# Single-residue edits to a minibinder against FeoA

The target is the bacterial Fe2+ transport system protein FeoA.

Target sequence: MIFRSRRAAKALAHHEHEIGCTSLCCAKSGQSLCVTRLCGGANECAKLRELGVREGALVTVLQHGTPILIRIDGARFGIGQSAAENVLCDVIG

Starting binder sequence, the first parent sequence: NNNLRRRIRRIREEVRNRQGRPVTIEVELENGRLVTIIIRVGDWLFFYFVTPEQVEEAIRQVAGSIGMTVEELRRIVEEYARRLQ

This is the structural model for those sequences.
């Protein structure tokens, strides 16, 4: 029952985002998010953008977990942990 | 990326799950190593970046969601990766 990942907490603090900032892997069911940054390697980020996971995308979290289940523009995705860790978001609702 | 001499090879094929539904399974290898697993079934797309150490866990996480056993999905992923070697 210990979800306080020191790495995730430190990464969010060093990015100077709003207090509601989270990586996609830590998002909770029912949250609405806006993607703010992709942190992976160039090829990984290009693939995410190709799928629609890009800066400015509005994400609904359908079910937290691994994979995390989300919706963007009516399309449904299950995103694995490594990919989700690379997607930083603002929580907007 | 053209400047990095990367060799990305991919295979994407359709199979049927235990319920008879079409499932499209795609793997990508970068320089001979599996790096991406993408699976489509119905209106869902499951997307994983993997290292060699992460492949088995990804398979265990997604197999039930796409109507396959872990053993079935592992065999398919390993076959696709082998064919791309």
């Amino acid at each position: 029952m210990i979800f306080r990942s020191r790495r995730a907490a430190k990464a969010l603090a060093h990015h100077e985002h709003e207090i509601g900032c989270t990586s996609l892997c830590c998002a909770k069911s029912g949250q609405s998010l806006c993607v703010t940054r992709l942190c992976g390697g160039a090829n990984e980020c290009a693939k995410l953008r190709e799928l629609g996971v890009r800066e400015g995308a509005l994400v609904t979290v359908l079910q937290h977990g691994t994979p995390i289940l989300i919706r963007i523009d009516g399309a449904r995705f299950g995103i694995g942990q490594s990919a989700a860790e690379n997607v930083l978001c603002d929580v907007i609702g | 990326n053209n400047n990095l001499r990367r060799r990305i090879r991919r295979i994407r094929e359709e199979v049927r799950n235990r319920q008879g539904r079409p499932v499209t399974i795609e793997v990508e290898l970068e320089n001979g190593r599996l790096v991406t697993i993408i699976i489509r079934v119905g209106d869902w797309l499951f997307f994983y970046f993997v290292t060699p150490e992460q492949v088995e866990e990804a398979i265990r996480q997604v197999a039930g969601s796409i109507g396959m056993t872990v053993e079935e999905l592992r065999r398919i992923v390993e076959e696709y990766a082998r064919r791309l070697q």

Structures and binding changes alike are computed, not measured: each change reflects how a structure prediction model rates that variant's interface with the target.

## R10M

Arg10 lies on the binder's first strand, where its positive charge sits close to the target's Lys47, a like charge. The edit replaces it with methionine, which is uncharged and flexible.

The predicted binding change for R10M is none. Met10 has no steady contact with the target, and the nearby binder residue Arg6 no longer rests against the target's Asn43. Removing a like charge might be expected to help, but any such relief appears too small to matter here. The parent sequence stays as it was.

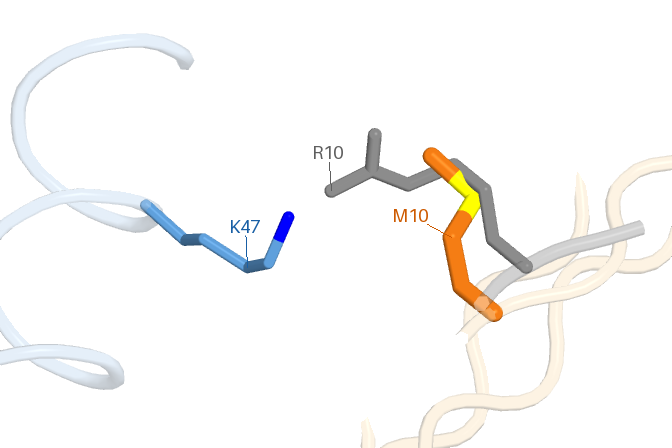
Close-up of R10M, with the old side chain in gray, the new one in orange and the target's Lys47 in blue. Each close-up shows one of several predicted models, with close polar atoms joined by dashes; a bond that most other predictions lack is treated as absent in the text.

## L45D

Leu45 is on the binder's fourth strand. Its side chain lies against the target's Leu51 and Phe77, while its backbone hydrogen-bonds with Arg76 and Gly78 of the target. The edit puts a short, negatively charged aspartate in its place.

Within the binder, the L45D change is predicted to decrease affinity for the target, and by a wide margin. Asp45 still touches Phe77 but loses Leu51, and only the backbone hydrogen bond with Gly78 remains. The binder's Phe47 also loses its contacts with Lys47 and Leu48. A likely reason is that a charged group is poorly suited to a greasy patch. Leu45 is retained.

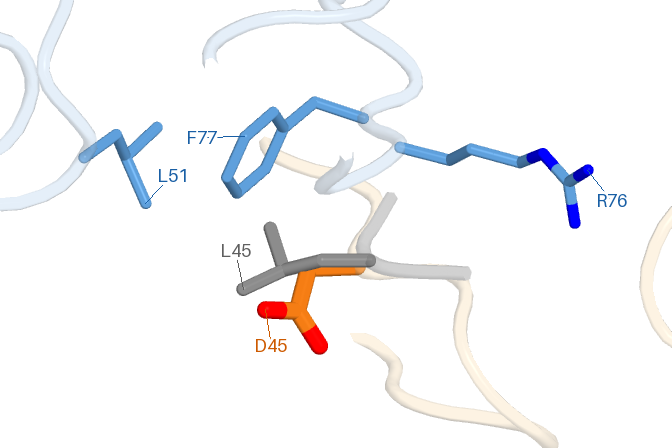
Close-up of L45D beside the target's Leu51, Arg76 and Phe77.

## Q61M

Gln61 sits on the binder's second helix, against the target's Thr66. Methionine is of similar length but lacks the polar amide.

Versus the parent sequence, Q61M is predicted to bind much worse. Met61 nevertheless rests against the same Thr66, so the contacts do not explain the size of the loss. The exchange of a polar side chain for a greasy one may contribute, but that is only an inference. Gln61 stays.

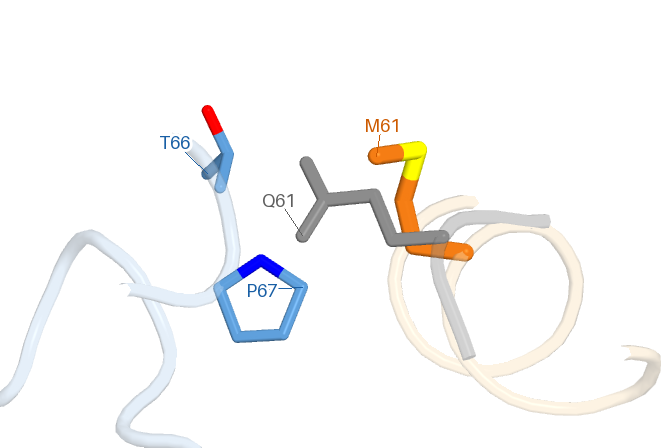
Close-up of Q61M beside the target's Thr66 and Pro67.

## L45Y

This edit returns to Leu45, which meets the target's Leu51 and Phe77 and pairs through its backbone with Arg76 and Gly78. Tyrosine is larger, aromatic and carries a hydroxyl.

The L45Y variant of the binder loses a great deal of its predicted affinity. Both backbone hydrogen bonds survive, as does the contact with Phe77, but Leu51 is no longer reached. Around it, the binder's Phe47 moves towards the target's Phe77 and Ile79 and away from Lys47 and Ala83. The larger ring probably does not fit the space that leucine fills. The parent sequence is unchanged.

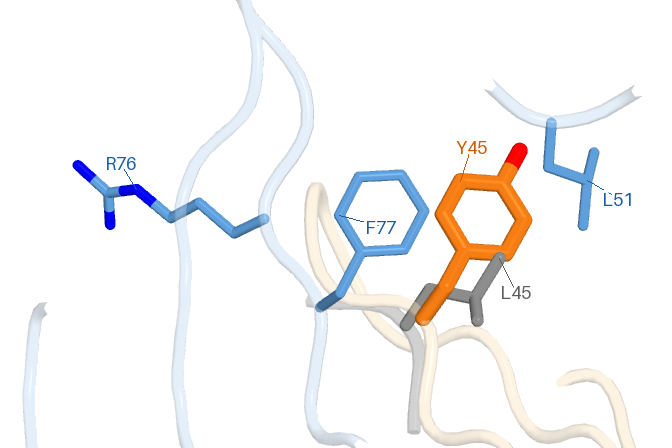
Close-up of L45Y beside the target's Leu51, Arg76 and Phe77.

## Q61F

Gln61, on the second helix and in contact with the target's Thr66, is now replaced by phenylalanine, a bulky and wholly nonpolar residue.

Per the model, Q61F probably lowers affinity for the target. Phe61 still touches Thr66, while the binder's Phe49, some distance away in the sequence, loses its contacts with the target's Leu48 and Ala83. As with methionine, a greasy side chain seems unwelcome here, although the local contact gives no clear reason. Gln61 remains in the parent sequence.

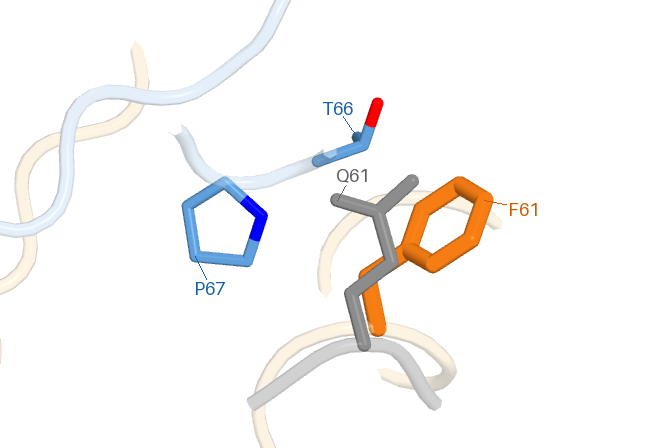
Close-up of Q61F beside the target's Thr66 and Pro67.

## Y48F

Tyr48, on the fourth strand, lies against Pro67 and Gly80 of the target. The edit to phenylalanine removes the hydroxyl and keeps the ring.

The predicted binding change for Y48F is an increase. Phe48 touches the same two target residues, and the binder's Arg6 loses its contact with Asn43. Because the tyrosine hydroxyl had no hydrogen bond to the target, the gain may come from no longer burying an unsatisfied polar group. The edit is carried forward, and the parent sequence now has Phe48.

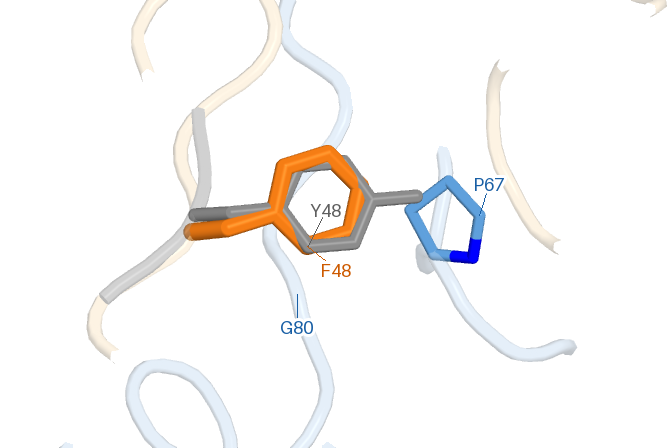
Close-up of Y48F beside the target's Pro67 and Gly80.

## F46R

Phe46 is on the fourth strand, with its ring against the target's Pro67 and Gly78. Arginine replaces that ring with a long, positively charged chain.

Within the binder, the F46R change is predicted to decrease affinity for the target sharply. The whole pose shifts. Arg46 now lies near Leu51 and Phe77 and pairs through its backbone with Arg76 and Gly78, contacts that belong to Leu45 in the parent. The binder's Asp43 loses its salt bridge with Arg76, and Trp44 loses its side-chain contacts with Leu69 and Arg76. The charged chain is probably a poor substitute for an aromatic ring at this site. Phe46 is kept.

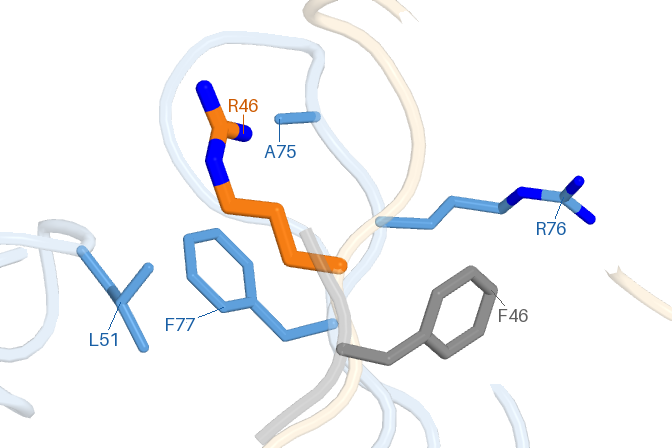
Close-up of F46R, with the old binder laid onto the new pose, beside the target's Leu51, Ala75, Arg76 and Phe77.

## W44E

Trp44 begins the fourth strand's contact with the target, covering Leu69, Arg76 and Phe77. Glutamate is smaller and brings a negative charge close to the positive Arg76.

Versus the parent sequence, W44E is predicted to bind much worse. Glu44 does form a salt bridge with Arg76, but the neighbouring Asp43 of the binder loses its own, and the contacts with Leu69 and Phe77 disappear. One salt bridge seems to have replaced another, at the cost of the broad aromatic surface. Trp44 remains.

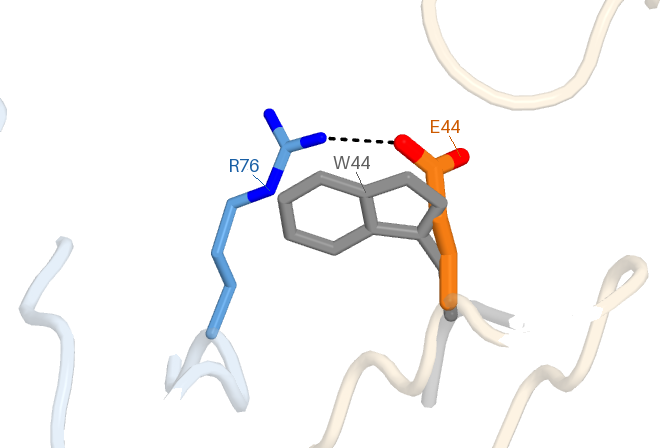
Close-up of W44E, with the old binder laid onto the new pose, beside the target's Arg76.

## Q61T

In the current parent sequence, Gln61 both touches the target's Thr66 and hydrogen-bonds to it. Threonine is shorter but still polar.

The Q61T variant of the binder keeps its predicted affinity. Thr61 still touches Thr66, though without the hydrogen bond, which therefore appears to contribute little. Thr61 is not carried forward.

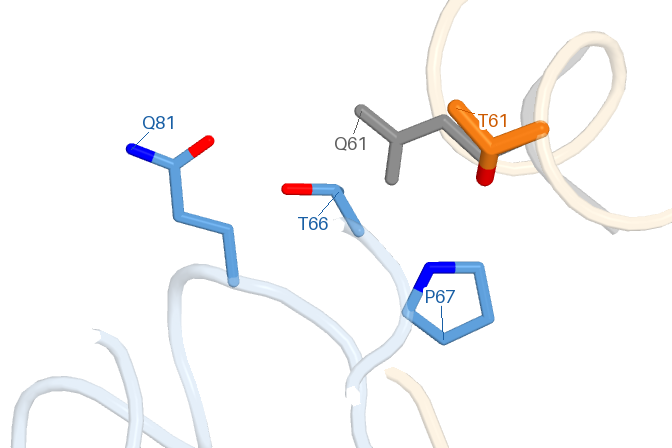
Close-up of Q61T beside the target's Thr66, Pro67 and Gln81.

## W44Y

Trp44, set against the target's Leu69, Arg76 and Phe77, is replaced here by tyrosine, which is also aromatic but smaller.

Per the model, W44Y probably lowers affinity for the target by a large amount. Tyr44 keeps Leu69 and Arg76 but no longer reaches Phe77, while the binder's Phe46 gains a contact with Leu69. Aromatic character alone seems not to be enough, and the greater size of tryptophan probably matters. The parent sequence keeps Trp44.

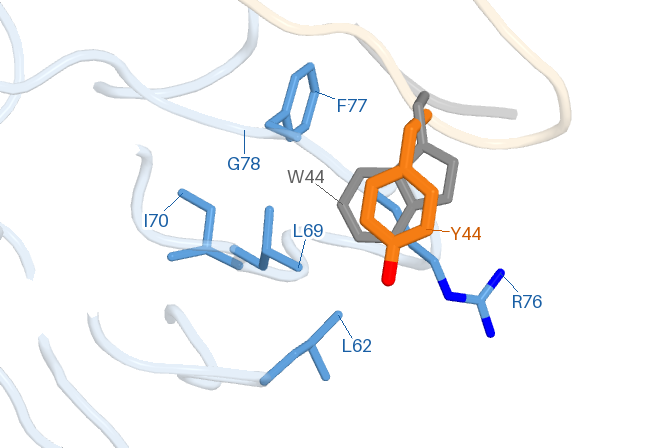
Close-up of W44Y beside the target's Leu62, Leu69, Ile70, Arg76, Phe77 and Gly78.

## F46L

Phe46 rests against Pro67 and Gly78 of the target. Leucine is still greasy but smaller, and has no ring.

The predicted binding change for F46L is a large decrease. Leu46 has only a marginal contact with Gly78 and none with Pro67, and the binder's Gln54 loses its hydrogen bond to the target's Ser82. Leucine is probably too small to fill the place of the ring. Phe46 stays.

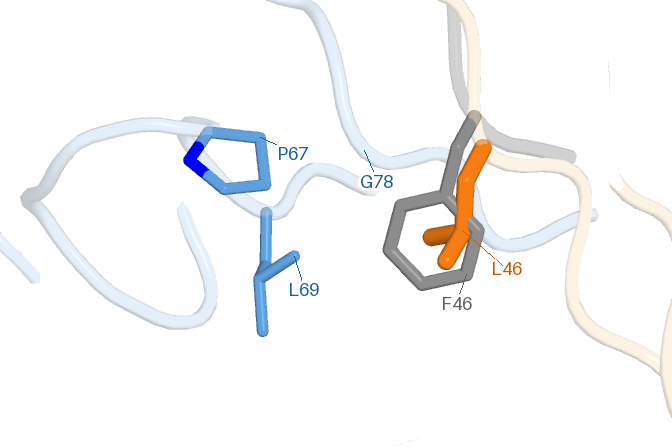
Close-up of F46L beside the target's Pro67, Leu69 and Gly78.

## E28D

Glu28, on the binder's second strand, forms a salt bridge with the target's Lys47. Aspartate carries the same charge on a shorter side chain.

Within the binder, the E28D change is predicted not to alter affinity for the target. Asp28 keeps the salt bridge, although the binder's Arg12 now brings a like charge close to Lys47. Preserving the negative charge is the likely reason that little changes. Glu28 is retained.

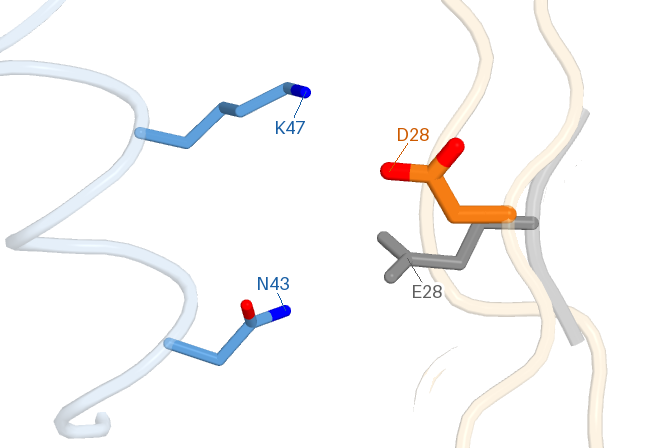
Close-up of E28D beside the target's Asn43 and Lys47.

## W44D

Trp44, with its contacts to the target's Leu69, Arg76 and Phe77, is exchanged for aspartate, an even shorter acid than glutamate.

Versus the parent sequence, W44D is predicted to bind much worse. Asp44 forms a salt bridge with Arg76, Asp43 loses the one it had, and the contacts with Leu69 and Phe77 are gone. Here too, charge pairing probably fails to make up for the lost aromatic bulk. Trp44 stays in place.

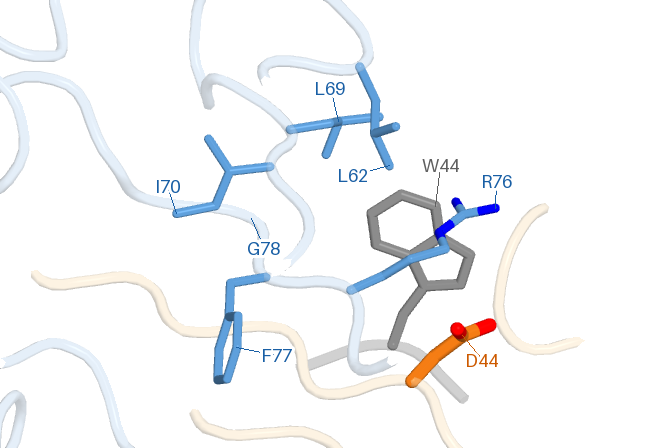
Close-up of W44D beside the target's Leu62, Leu69, Ile70, Arg76, Phe77 and Gly78.

## F47H

Phe47, near the middle of the fourth strand, reaches the target's Leu48 and Leu51, and its backbone hydrogen-bonds with Gly78 and Gly80. Histidine keeps a ring but is smaller and more polar.

The F47H variant of the binder loses much of its predicted affinity. The backbone hydrogen bonds and the contact with Leu51 persist, but Leu48 is lost. The binder's Gln54 also gives up its hydrogen bond to Ser82. A polar ring is probably ill matched to these two leucines. Phe47 is kept.

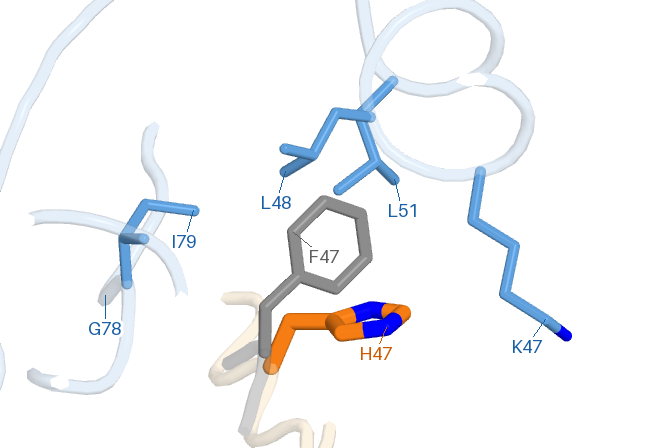
Close-up of F47H beside the target's Lys47, Leu48, Leu51, Gly78 and Ile79.

## F48N

Phe48 lies against the target's Pro67 and Gly80. Asparagine is small and polar, with an amide that can form hydrogen bonds.

Per the model, F48N probably lowers affinity for the target. Asn48 gains side-chain hydrogen bonds to the backbone of Ser82 and Ala83 and still touches Gly80, but it loses Pro67. The new hydrogen bonds seem not to repay the loss of the nonpolar ring. The parent sequence retains Phe48.

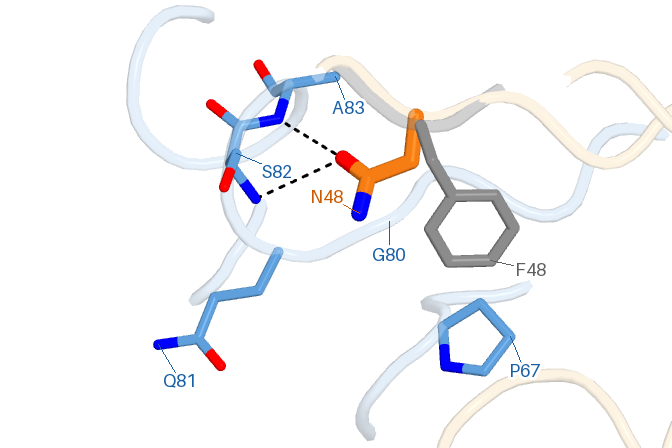
Close-up of F48N beside the target's Pro67, Gly80, Gln81, Ser82 and Ala83.

## F46Y

Phe46, in contact with the target's Pro67 and Gly78, is changed to tyrosine, which keeps the ring and adds a hydroxyl.

The predicted binding change for F46Y is none. Tyr46 keeps Gly78 but loses Pro67. Retaining the aromatic ring is the likely reason that the prediction holds steady. Phe46 remains in the parent sequence.

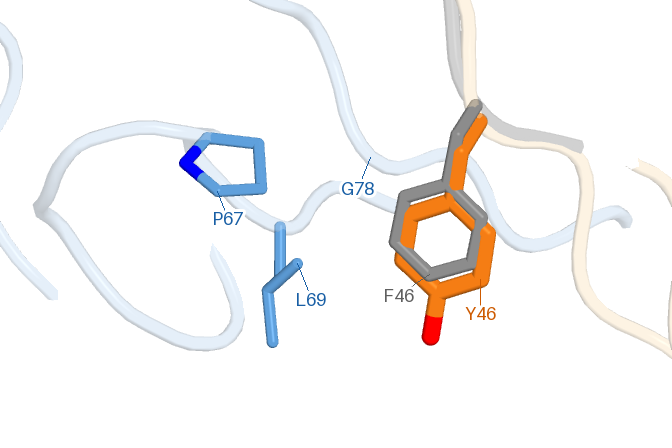
Close-up of F46Y beside the target's Pro67, Leu69 and Gly78.

## F46K

The ring of Phe46, against Pro67 and Gly78 of the target, now gives way to lysine, a long chain ending in a positive charge.

Within the binder, the F46K change is predicted to decrease affinity for the target by a wide margin. The pose shifts, as it does with arginine. Lys46 lies near Leu51 and Phe77, its side chain hydrogen-bonds to the backbone of Leu51, and its own backbone pairs with Arg76 and Gly78. The Asp43 salt bridge with Arg76 is lost, as are the side-chain contacts of Trp44 with Leu69 and Arg76. A positively charged chain again appears unable to stand in for the ring. Phe46 stays.

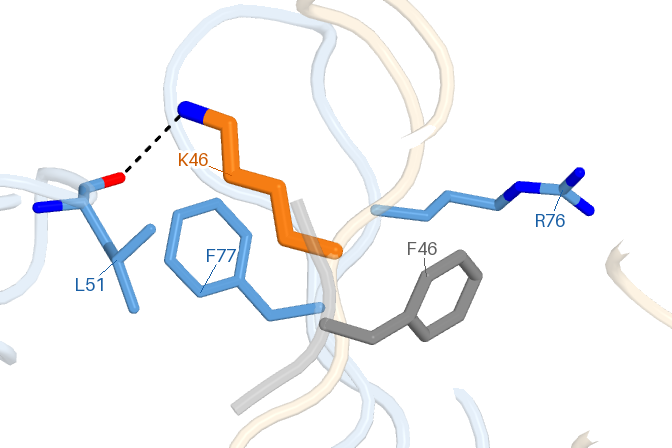
Close-up of F46K, with the old binder laid onto the new pose, beside the target's Leu51, Arg76 and Phe77.

## F49V

Phe49, late on the fourth strand, touches Glu44, Lys47, Leu48 and Ala83 of the target. Valine is nonpolar too, but much smaller.

Versus the parent sequence, F49V is predicted to bind better. Val49 itself touches only Glu44. Elsewhere in the binder, Ile8 gains Asn43, Glu28 rests against Lys47 and Phe47 gains Glu44, while Phe46 loses Pro67 and Gln54 loses its hydrogen bond to Ser82. The smaller side chain may let its neighbours settle more closely, but this mixed set of contacts does not settle the matter. The edit is carried forward, and the parent sequence now has both Phe48 and Val49.

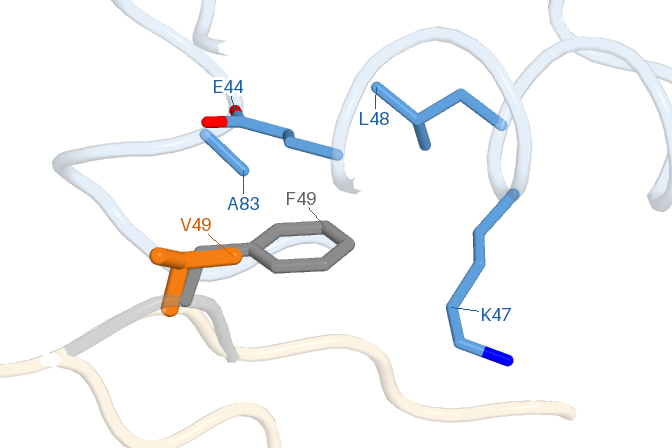
Close-up of F49V beside the target's Glu44, Lys47, Leu48 and Ala83.

## F46Y in the Val49 background

With Val49 present, Phe46 touches only Gly78 of the target. The edit again adds a hydroxyl to the ring.

The F46Y variant of the binder keeps its predicted affinity. Tyr46 meets the same Gly78, and the added hydroxyl makes no contact of its own. The ring, common to both residues, is probably what counts. Phe46 is retained.

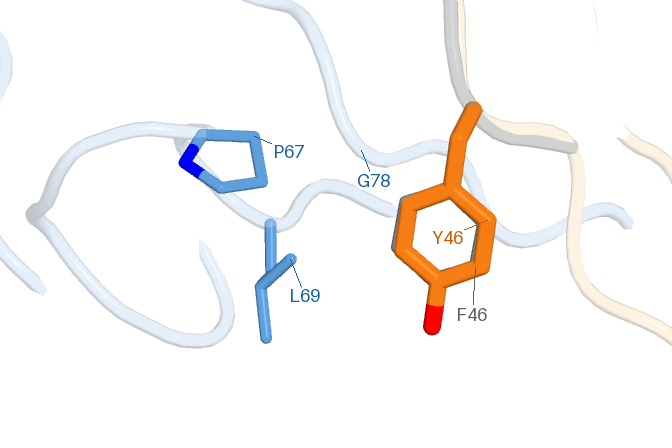
Close-up of F46Y in the Val49 background, beside the target's Pro67, Leu69 and Gly78.

## The best design and what this target wants

The best design is the starting sequence with Y48F + F49V, and it is predicted to bind far better than the start.

Final binder sequence: NNNLRRRIRRIREEVRNRQGRPVTIEVELENGRLVTIIIRVGDWLFFFVVTPEQVEEAIRQVAGSIGMTVEELRRIVEEYARRLQ

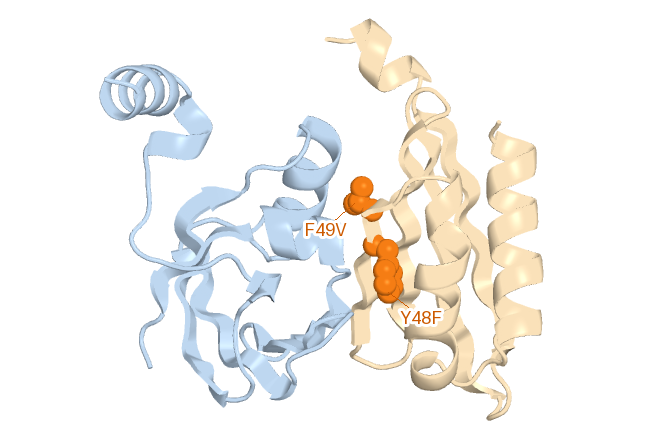
The whole final complex, with the target in pale blue, the binder in pale orange and the side chains that differ from the start as orange spheres.

The predictions favor a binder that lays a largely nonpolar strand, residues 44 to 49, along the target's surface around Leu51, Leu69 and Phe77. Position 44 calls for tryptophan: acids gain a salt bridge with Arg76 but lose the greasy contacts, and tyrosine falls short as well. Position 45 favors leucine over both a charged and a bulkier aromatic residue. Position 46 needs an aromatic ring, with phenylalanine and tyrosine about equal, while leucine and the positively charged chains are best avoided. At position 47 phenylalanine is preferred to histidine, the only alternative tried. Position 48 favors phenylalanine over tyrosine, and asparagine is worse despite its new hydrogen bonds. Position 49 does better with valine than with phenylalanine, for reasons the contacts leave open.

Away from this strand, the target's Lys47 suits an acid at position 28, where glutamate and aspartate rank alike. The positive charge at position 10 can be removed without predicted gain or loss. At position 61, beside Thr66, glutamine and threonine are equivalent, whereas methionine and phenylalanine are predicted to weaken binding, so a polar side chain is the safer choice there.

The broader lesson is that a new salt bridge or hydrogen bond does not, in these predictions, make up for a lost nonpolar contact on the central strand.